A nanobody interface on bacterial adenylosuccinate lyase

The starting design is a 121-residue nanobody that sits against a largely helical surface of bacterial adenylosuccinate lyase, whose sequence here may represent a single domain. All structures and binding outcomes are computational estimates, and none has been measured.

Target: MLHRHLNHQRYTLAAIDDAIARGRWGDWAELRQAALSDPVLLDKIERVCQARTADPYAQRYHFWRHYAQQHRASA

Starting design: QVQLVESGGGSVQAGGSLRLSCAASGVTFRIVLMGWFRQAPGKQREFVAAIMDGSTPAYYADSVKGRFTITRDNAKNTMYLQMDSLKPEDTAVYYCNAPGLLRSEPIKDYWGQGTQVTVSS

Numbering runs sequentially along each chain, with no antibody scheme. The binder's CDR3 lies across target R24, W25, W28 and R60, bonding mostly through its backbone. CDR1 and CDR2 cover an aromatic patch around target W25, W28 and F63, with CDR2 extending to Q70 and H71, while the framework meets target Q59, H62 and H66. Each step makes swaps in the parent sequence, meaning the best binder so far.

Step 1. F29I changes a CDR1 residue with no steady target contact, and L33Y replaces a leucine resting on target W28 and F63. Introduced together, they give a predicted affinity that is compromised. The variant cannot be placed reliably, so neither swap can be singled out. The parent sequence stands.

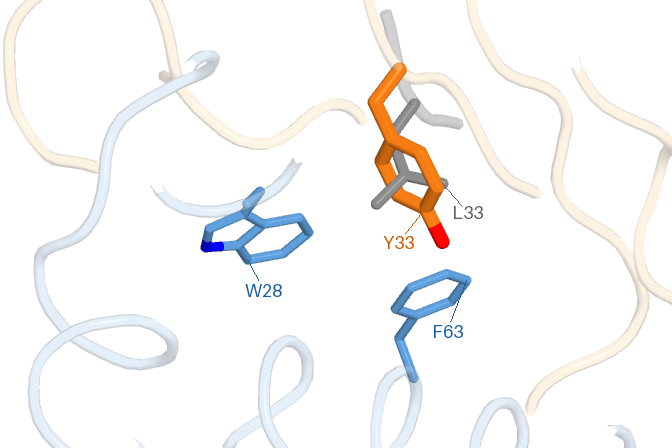
L33Y beside target W28 and F63, with the old side chain gray, the new one orange and target residues blue. Each close-up shows one of several predicted models, with close polar atoms joined by dashes; the text follows the consensus of the predictions, so the two can differ.

Step 2. Y59H replaces a CDR2 tyrosine that lies against target F63, Y67, Q70 and H71 and hydrogen-bonds to H71. L101F replaces a CDR3 leucine nestled against target R24, W25 and W28. Given these swaps, the variant is expected to fall short of the parent sequence. Its placement is uncertain, perhaps because two well-connected side chains change shape at once.

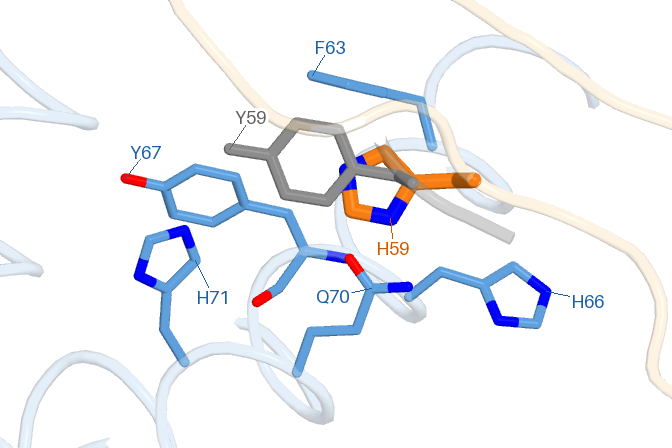
Y59H with target F63, H66, Y67, Q70 and H71.

Step 3. L101F, at the leucine beside target W25 and W28, is now paired with P57Y, at a CDR2 proline touching target H71. This variant is predicted to bind worse, and no dependable complex emerges. The swap shared with step 2 suggests that phenylalanine fits position 101 poorly, although it is never tested alone.

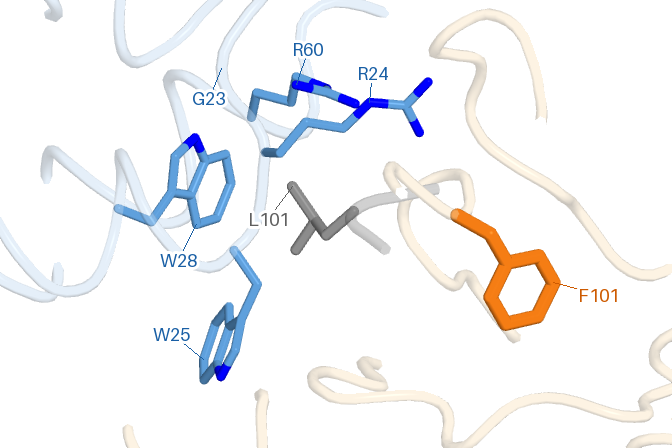
L101F, laid onto the earlier design's pose, near target R24, W25, W28 and R60.

Step 4. D53P alters a residue without steady contact, P99V a proline against target R60, and E105S a glutamate whose backbone bonds to target R24. The computed verdict is weakened binding. There is no trustworthy arrangement to inspect, but removing one proline and adding another could reshape both CDR3 and CDR2.

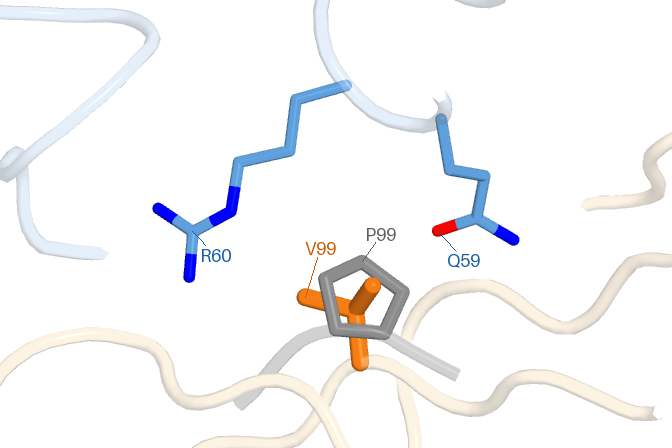
P99V near target Q59 and R60.

Step 5. Y59F removes the hydroxyl from the tyrosine bonded to target H71, and L101Q makes the leucine beside target W25 and W28 polar. The predicted outcome for target engagement is a loss. The binding mode is unresolved; forfeiting a hydrogen bond or nonpolar cover for the tryptophans could each be responsible.

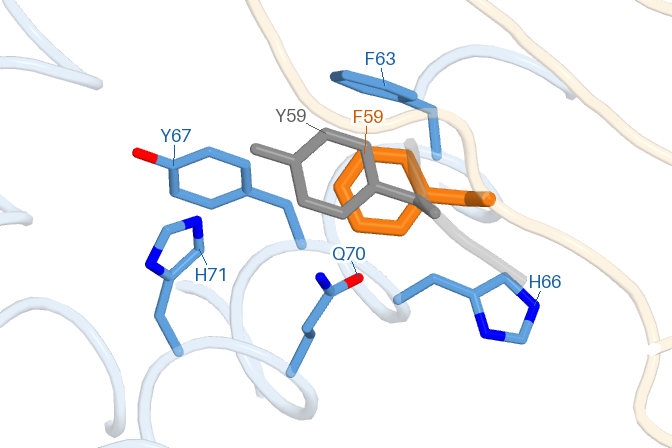
Y59F with target F63, H66, Y67, Q70 and H71.

Step 6. V32M lengthens a side chain touching target W25, and G100N adds one where the backbone bonds to target R60. Against the parent sequence, modelled binding is a tie. Both contacts persist, plausibly because methionine remains nonpolar and the backbone bond needs no particular side chain. The swaps are not carried forward.

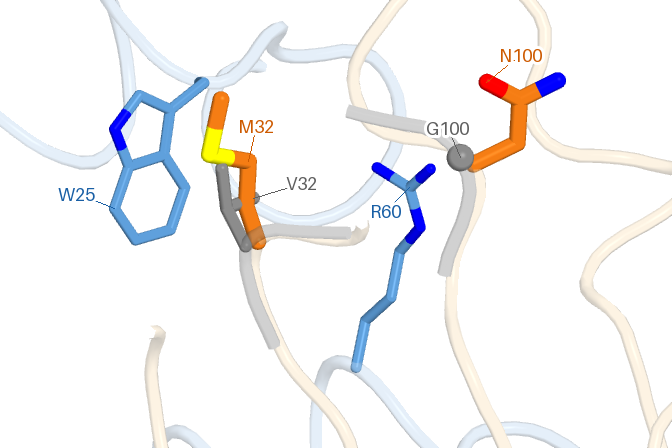
G100N and V32M with target W25 and R60.

Step 7. R103Y replaces an arginine that only grazes target R24, and I107F an isoleucine lying against that same residue. With these CDR3 swaps, predicted affinity is compromised. The rings might crowd the loop, but the complex is too uncertain to show it.

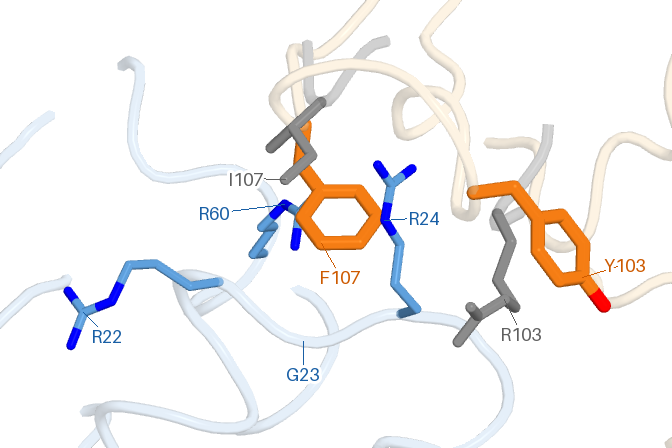
I107F and R103Y, laid onto the earlier design's pose, near target R22, G23, R24 and R60.

Step 8. I107F, at the contact with target R24, is combined with N97Y, at an asparagine that brushes target Q59. The variant is expected to fall far short of the parent sequence. No reliable placement is found. The larger loss than in step 7 hints that position 97 has little room for a ring.

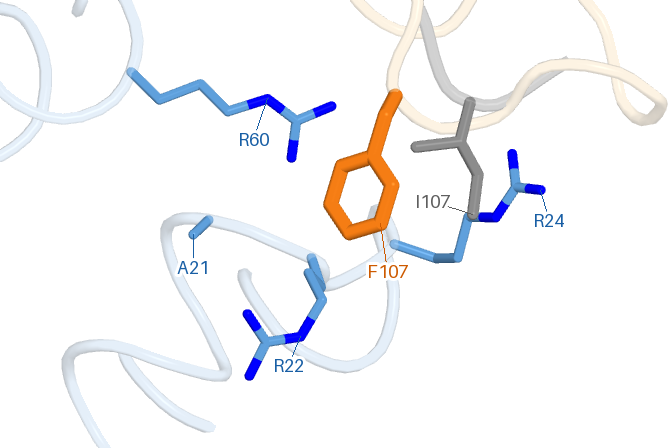
I107F, laid onto the earlier design's pose, near target A21, R22, R24 and R60.

Step 9. L101P and L102P alter residues whose backbones bond to target W25 and R24, respectively, while D109N neutralizes an aspartate salt-bridged to target R60. This variant is predicted to bind worse, and its position on the target is unsettled. Proline lacks an amide hydrogen and restricts the chain, so two in succession could disrupt the backbone pairing.

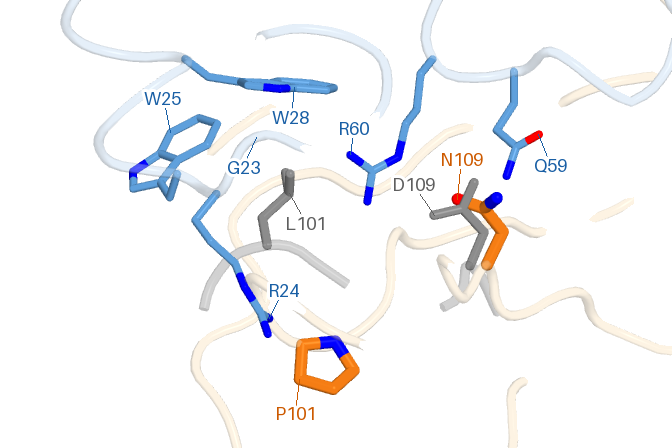
L101P and D109N, laid onto the earlier design's pose, near target R24, W25, W28, Q59 and R60.

Step 10. P57A trims the proline touching target H71, and L101I moves the branch point of the leucine against target R24, W25 and W28. Computed binding is weakened, again without a credible complex. Every replacement of binder L101 has accompanied a loss, suggesting that leucine's shape matters, though other swaps are always present. The starting design remains the parent sequence.

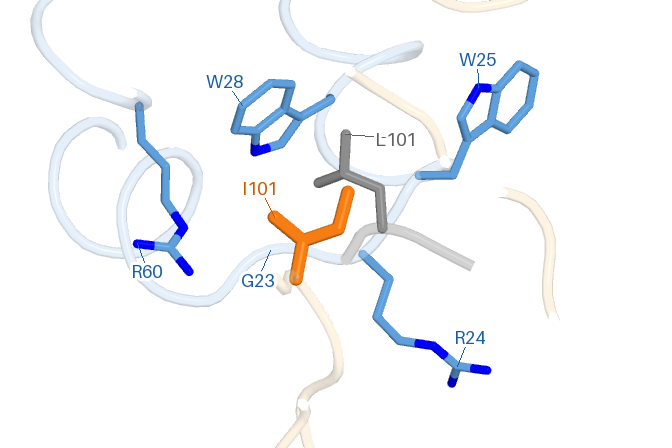
L101I near target R24, W25, W28 and R60.

Step 11. L33Y, at the leucine on target W28 and F63, is paired with N97S, at the asparagine skimming target Q59. The predicted outcome is an improvement, and both swaps are kept. Binder Y33 retains the contact with target W28 and hydrogen-bonds to target R32, while binder S97 lightly meets target Q59 and F63. Elsewhere, binder F37, Q44 and Y59 gain contacts with target F63, P56 and H66, respectively. Tyrosine plausibly suits a site where aromatic and polar groups adjoin; its different result in step 1 may reflect F29I or a need for serine at 97.

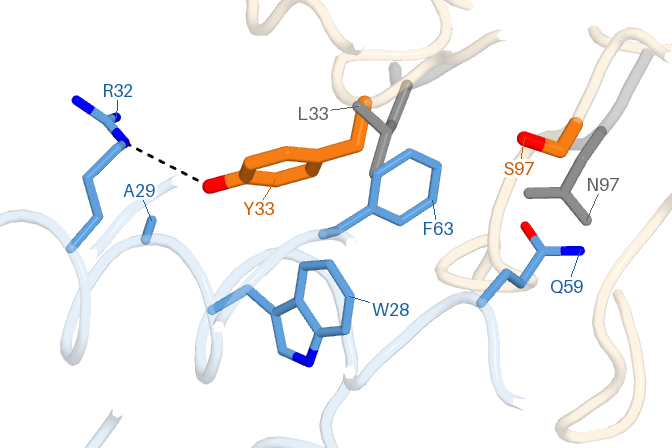
L33Y and N97S with target W28, A29, R32, Q59 and F63.

Step 12. P99V replaces a proline now seated against target W28, R60 and F63, and P106Y one at the fringe of target R24. In predicted binding, the advantage goes to the parent sequence. Binder Y106 contacts and hydrogen-bonds to target R24, but binder V99 only skims target Q59. The nanobody shifts, and its Y33 loses target W28 and R32. New bonds at the edge apparently cannot repay the loss of central packing.

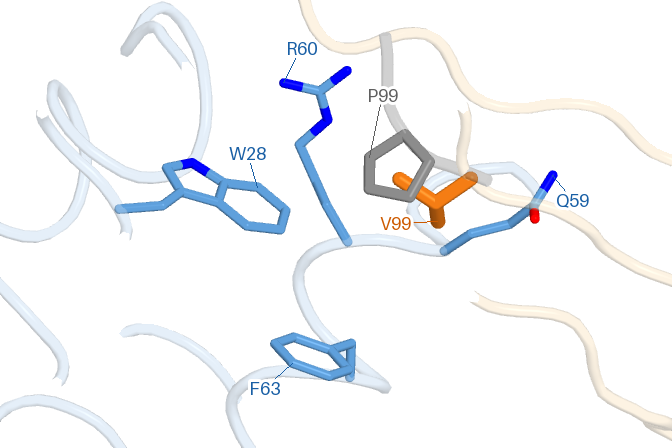
P99V with target W28, Q59, R60 and F63.

Step 13. P57L replaces a proline now in slight contact with target H71, and E105S the glutamate whose backbone bonds to target R24. Together they give an improved predicted affinity and enter the parent sequence. Neither new residue holds a steady contact, while binder M52 trades packing against target R32 for F63 and W64. The benefit may be indirect, with CDR2 settling onto the aromatic patch.

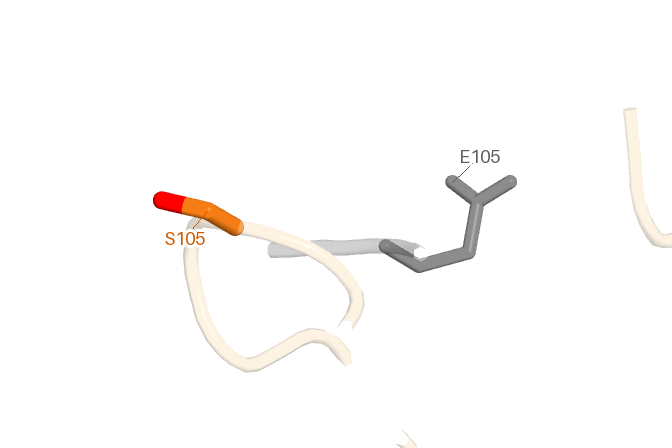
E105S, with the old binder laid onto the new pose and no target residue close enough to draw.

Step 14. I31W changes a residue without steady contact, A58G one whose backbone bonds to target Q70, and D109N the aspartate that touches target Q59 and salt-bridges R60. The variant is expected to surpass the parent sequence, and all three swaps are retained. Binder W31 makes no steady contact, G58 preserves the backbone bond, and N109 hydrogen-bonds to target R60. Binder S97 also settles against target Q59. A charge at 109 thus seems dispensable, but the contacts do not identify the source of the gain.

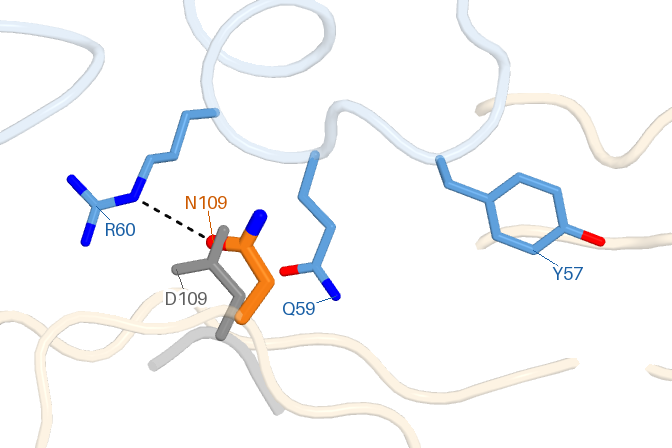
D109N with target Y57, Q59 and R60.

Step 15. Y33L removes the tyrosine spanning target W25, W28, R32 and F63, S97N enlarges the serine against target Q59, and N109S shortens the asparagine bonded to target R60. This variant is predicted to bind far worse and is set aside. Binder L33 reaches only target W28 and F63, N97 still meets target Q59, and S109 bonds to Q59 in place of R60. Binder F37 and F47 also lose target F63. The result supports the pair from step 11, although N109S may share the blame.

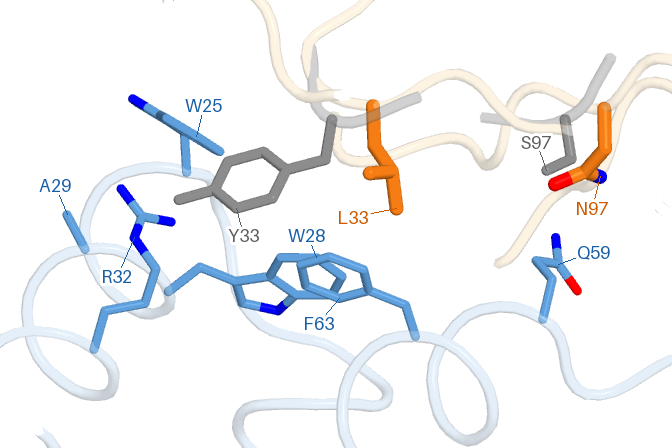
Y33L and S97N with target W25, W28, A29, R32, Q59 and F63.

Step 16. L102F alters the leucine whose backbone bonds to target R24, P106Y the proline grazing it, and I107L the isoleucine against target R22 and R24. Computed binding is greatly weakened, so the parent sequence stands. Binder F102 loses its bond, Y106 meets target R22, and L107 merely brushes target A21 and R60. Binder M52 also loses target W64 and its backbone bond to target R32, suggesting that a disturbed CDR3 unsettles CDR2.

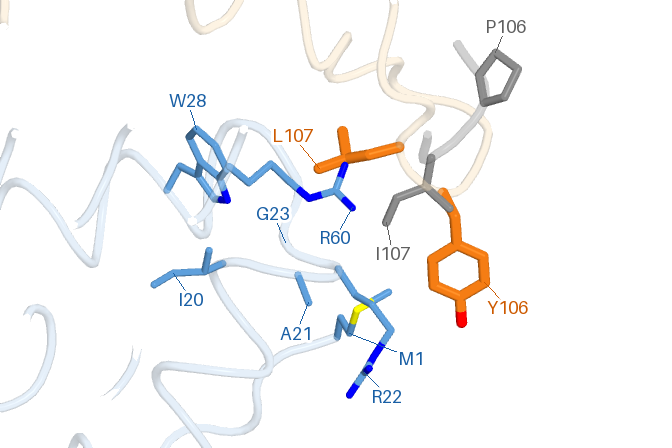
I107L and P106Y near target A21, R22, G23, W28 and R60.

Step 17. R30N replaces an arginine at the edge of target W25, and D53P an aspartate lying against target R32. The predicted outcome is a large loss, and neither swap is kept. Binder N30 has no steady contact, P53 moves against target W25, and binder M52 loses target F63, W64 and its backbone bond to R32. Proline may distort CDR2, which would also fit step 4.

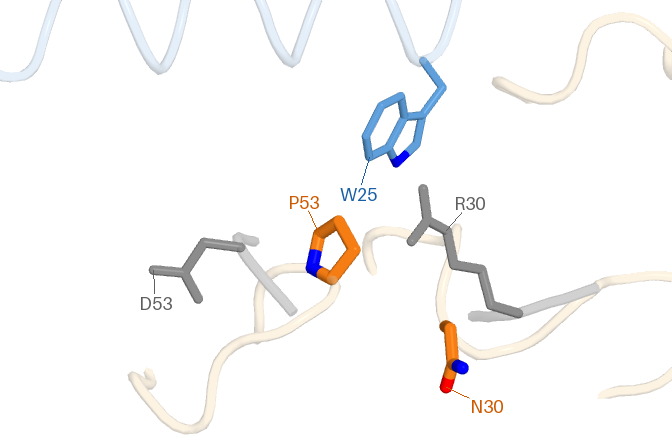
D53P and R30N near target W25, with the old binder laid onto the new pose.

The best design overall comes from step 14 and carries I31W, L33Y, P57L, A58G, N97S, E105S and D109N. It is predicted to bind far better than the starting design, with a confidently modelled interface in which the backbone bond from position 105 to target R24 reappears.

Final design: QVQLVESGGGSVQAGGSLRLSCAASGVTFRWVYMGWFRQAPGKQREFVAAIMDGSTLGYYADSVKGRFTITRDNAKNTMYLQMDSLKPEDTAVYYCSAPGLLRSSPIKNYWGQGTQVTVSS

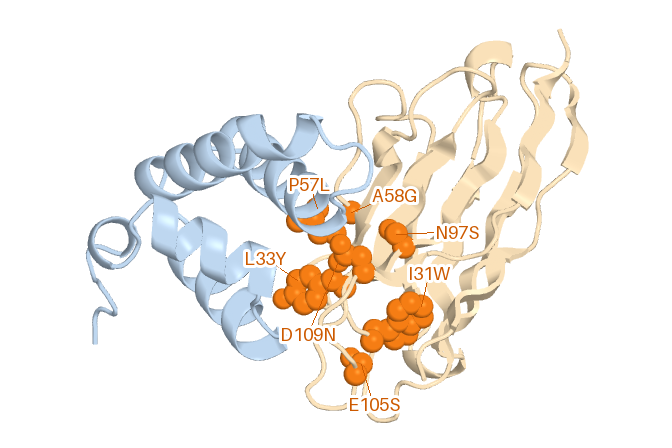
The final complex, with the target pale blue, the binder pale orange and side chains that differ from the start as orange spheres.

For this target, the predictions favor covering the aromatic patch at W25, W28, F63 and W64 with closely fitted side chains: binder Y33, M52, P99 and L101, supported by framework F37 and F47. Tyrosines at binder positions 33 and 59 combine packing with hydrogen bonds to target R32 and H71. Near target Q59 and R60, the predictions favor a small residue at binder 97 and accept a neutral amide at 109. They also favor preserving the backbone bonds from CDR3 to target R24, W25 and R60, and from CDR2 to target R32 and Q70.

The changes to avoid, on these predictions, are replacing binder Y59, P99, L101 or I107, placing proline at 53, 101 or 102, and adding aromatic bulk to CDR3. Since every step combines swaps, these preferences remain inferences about individual positions.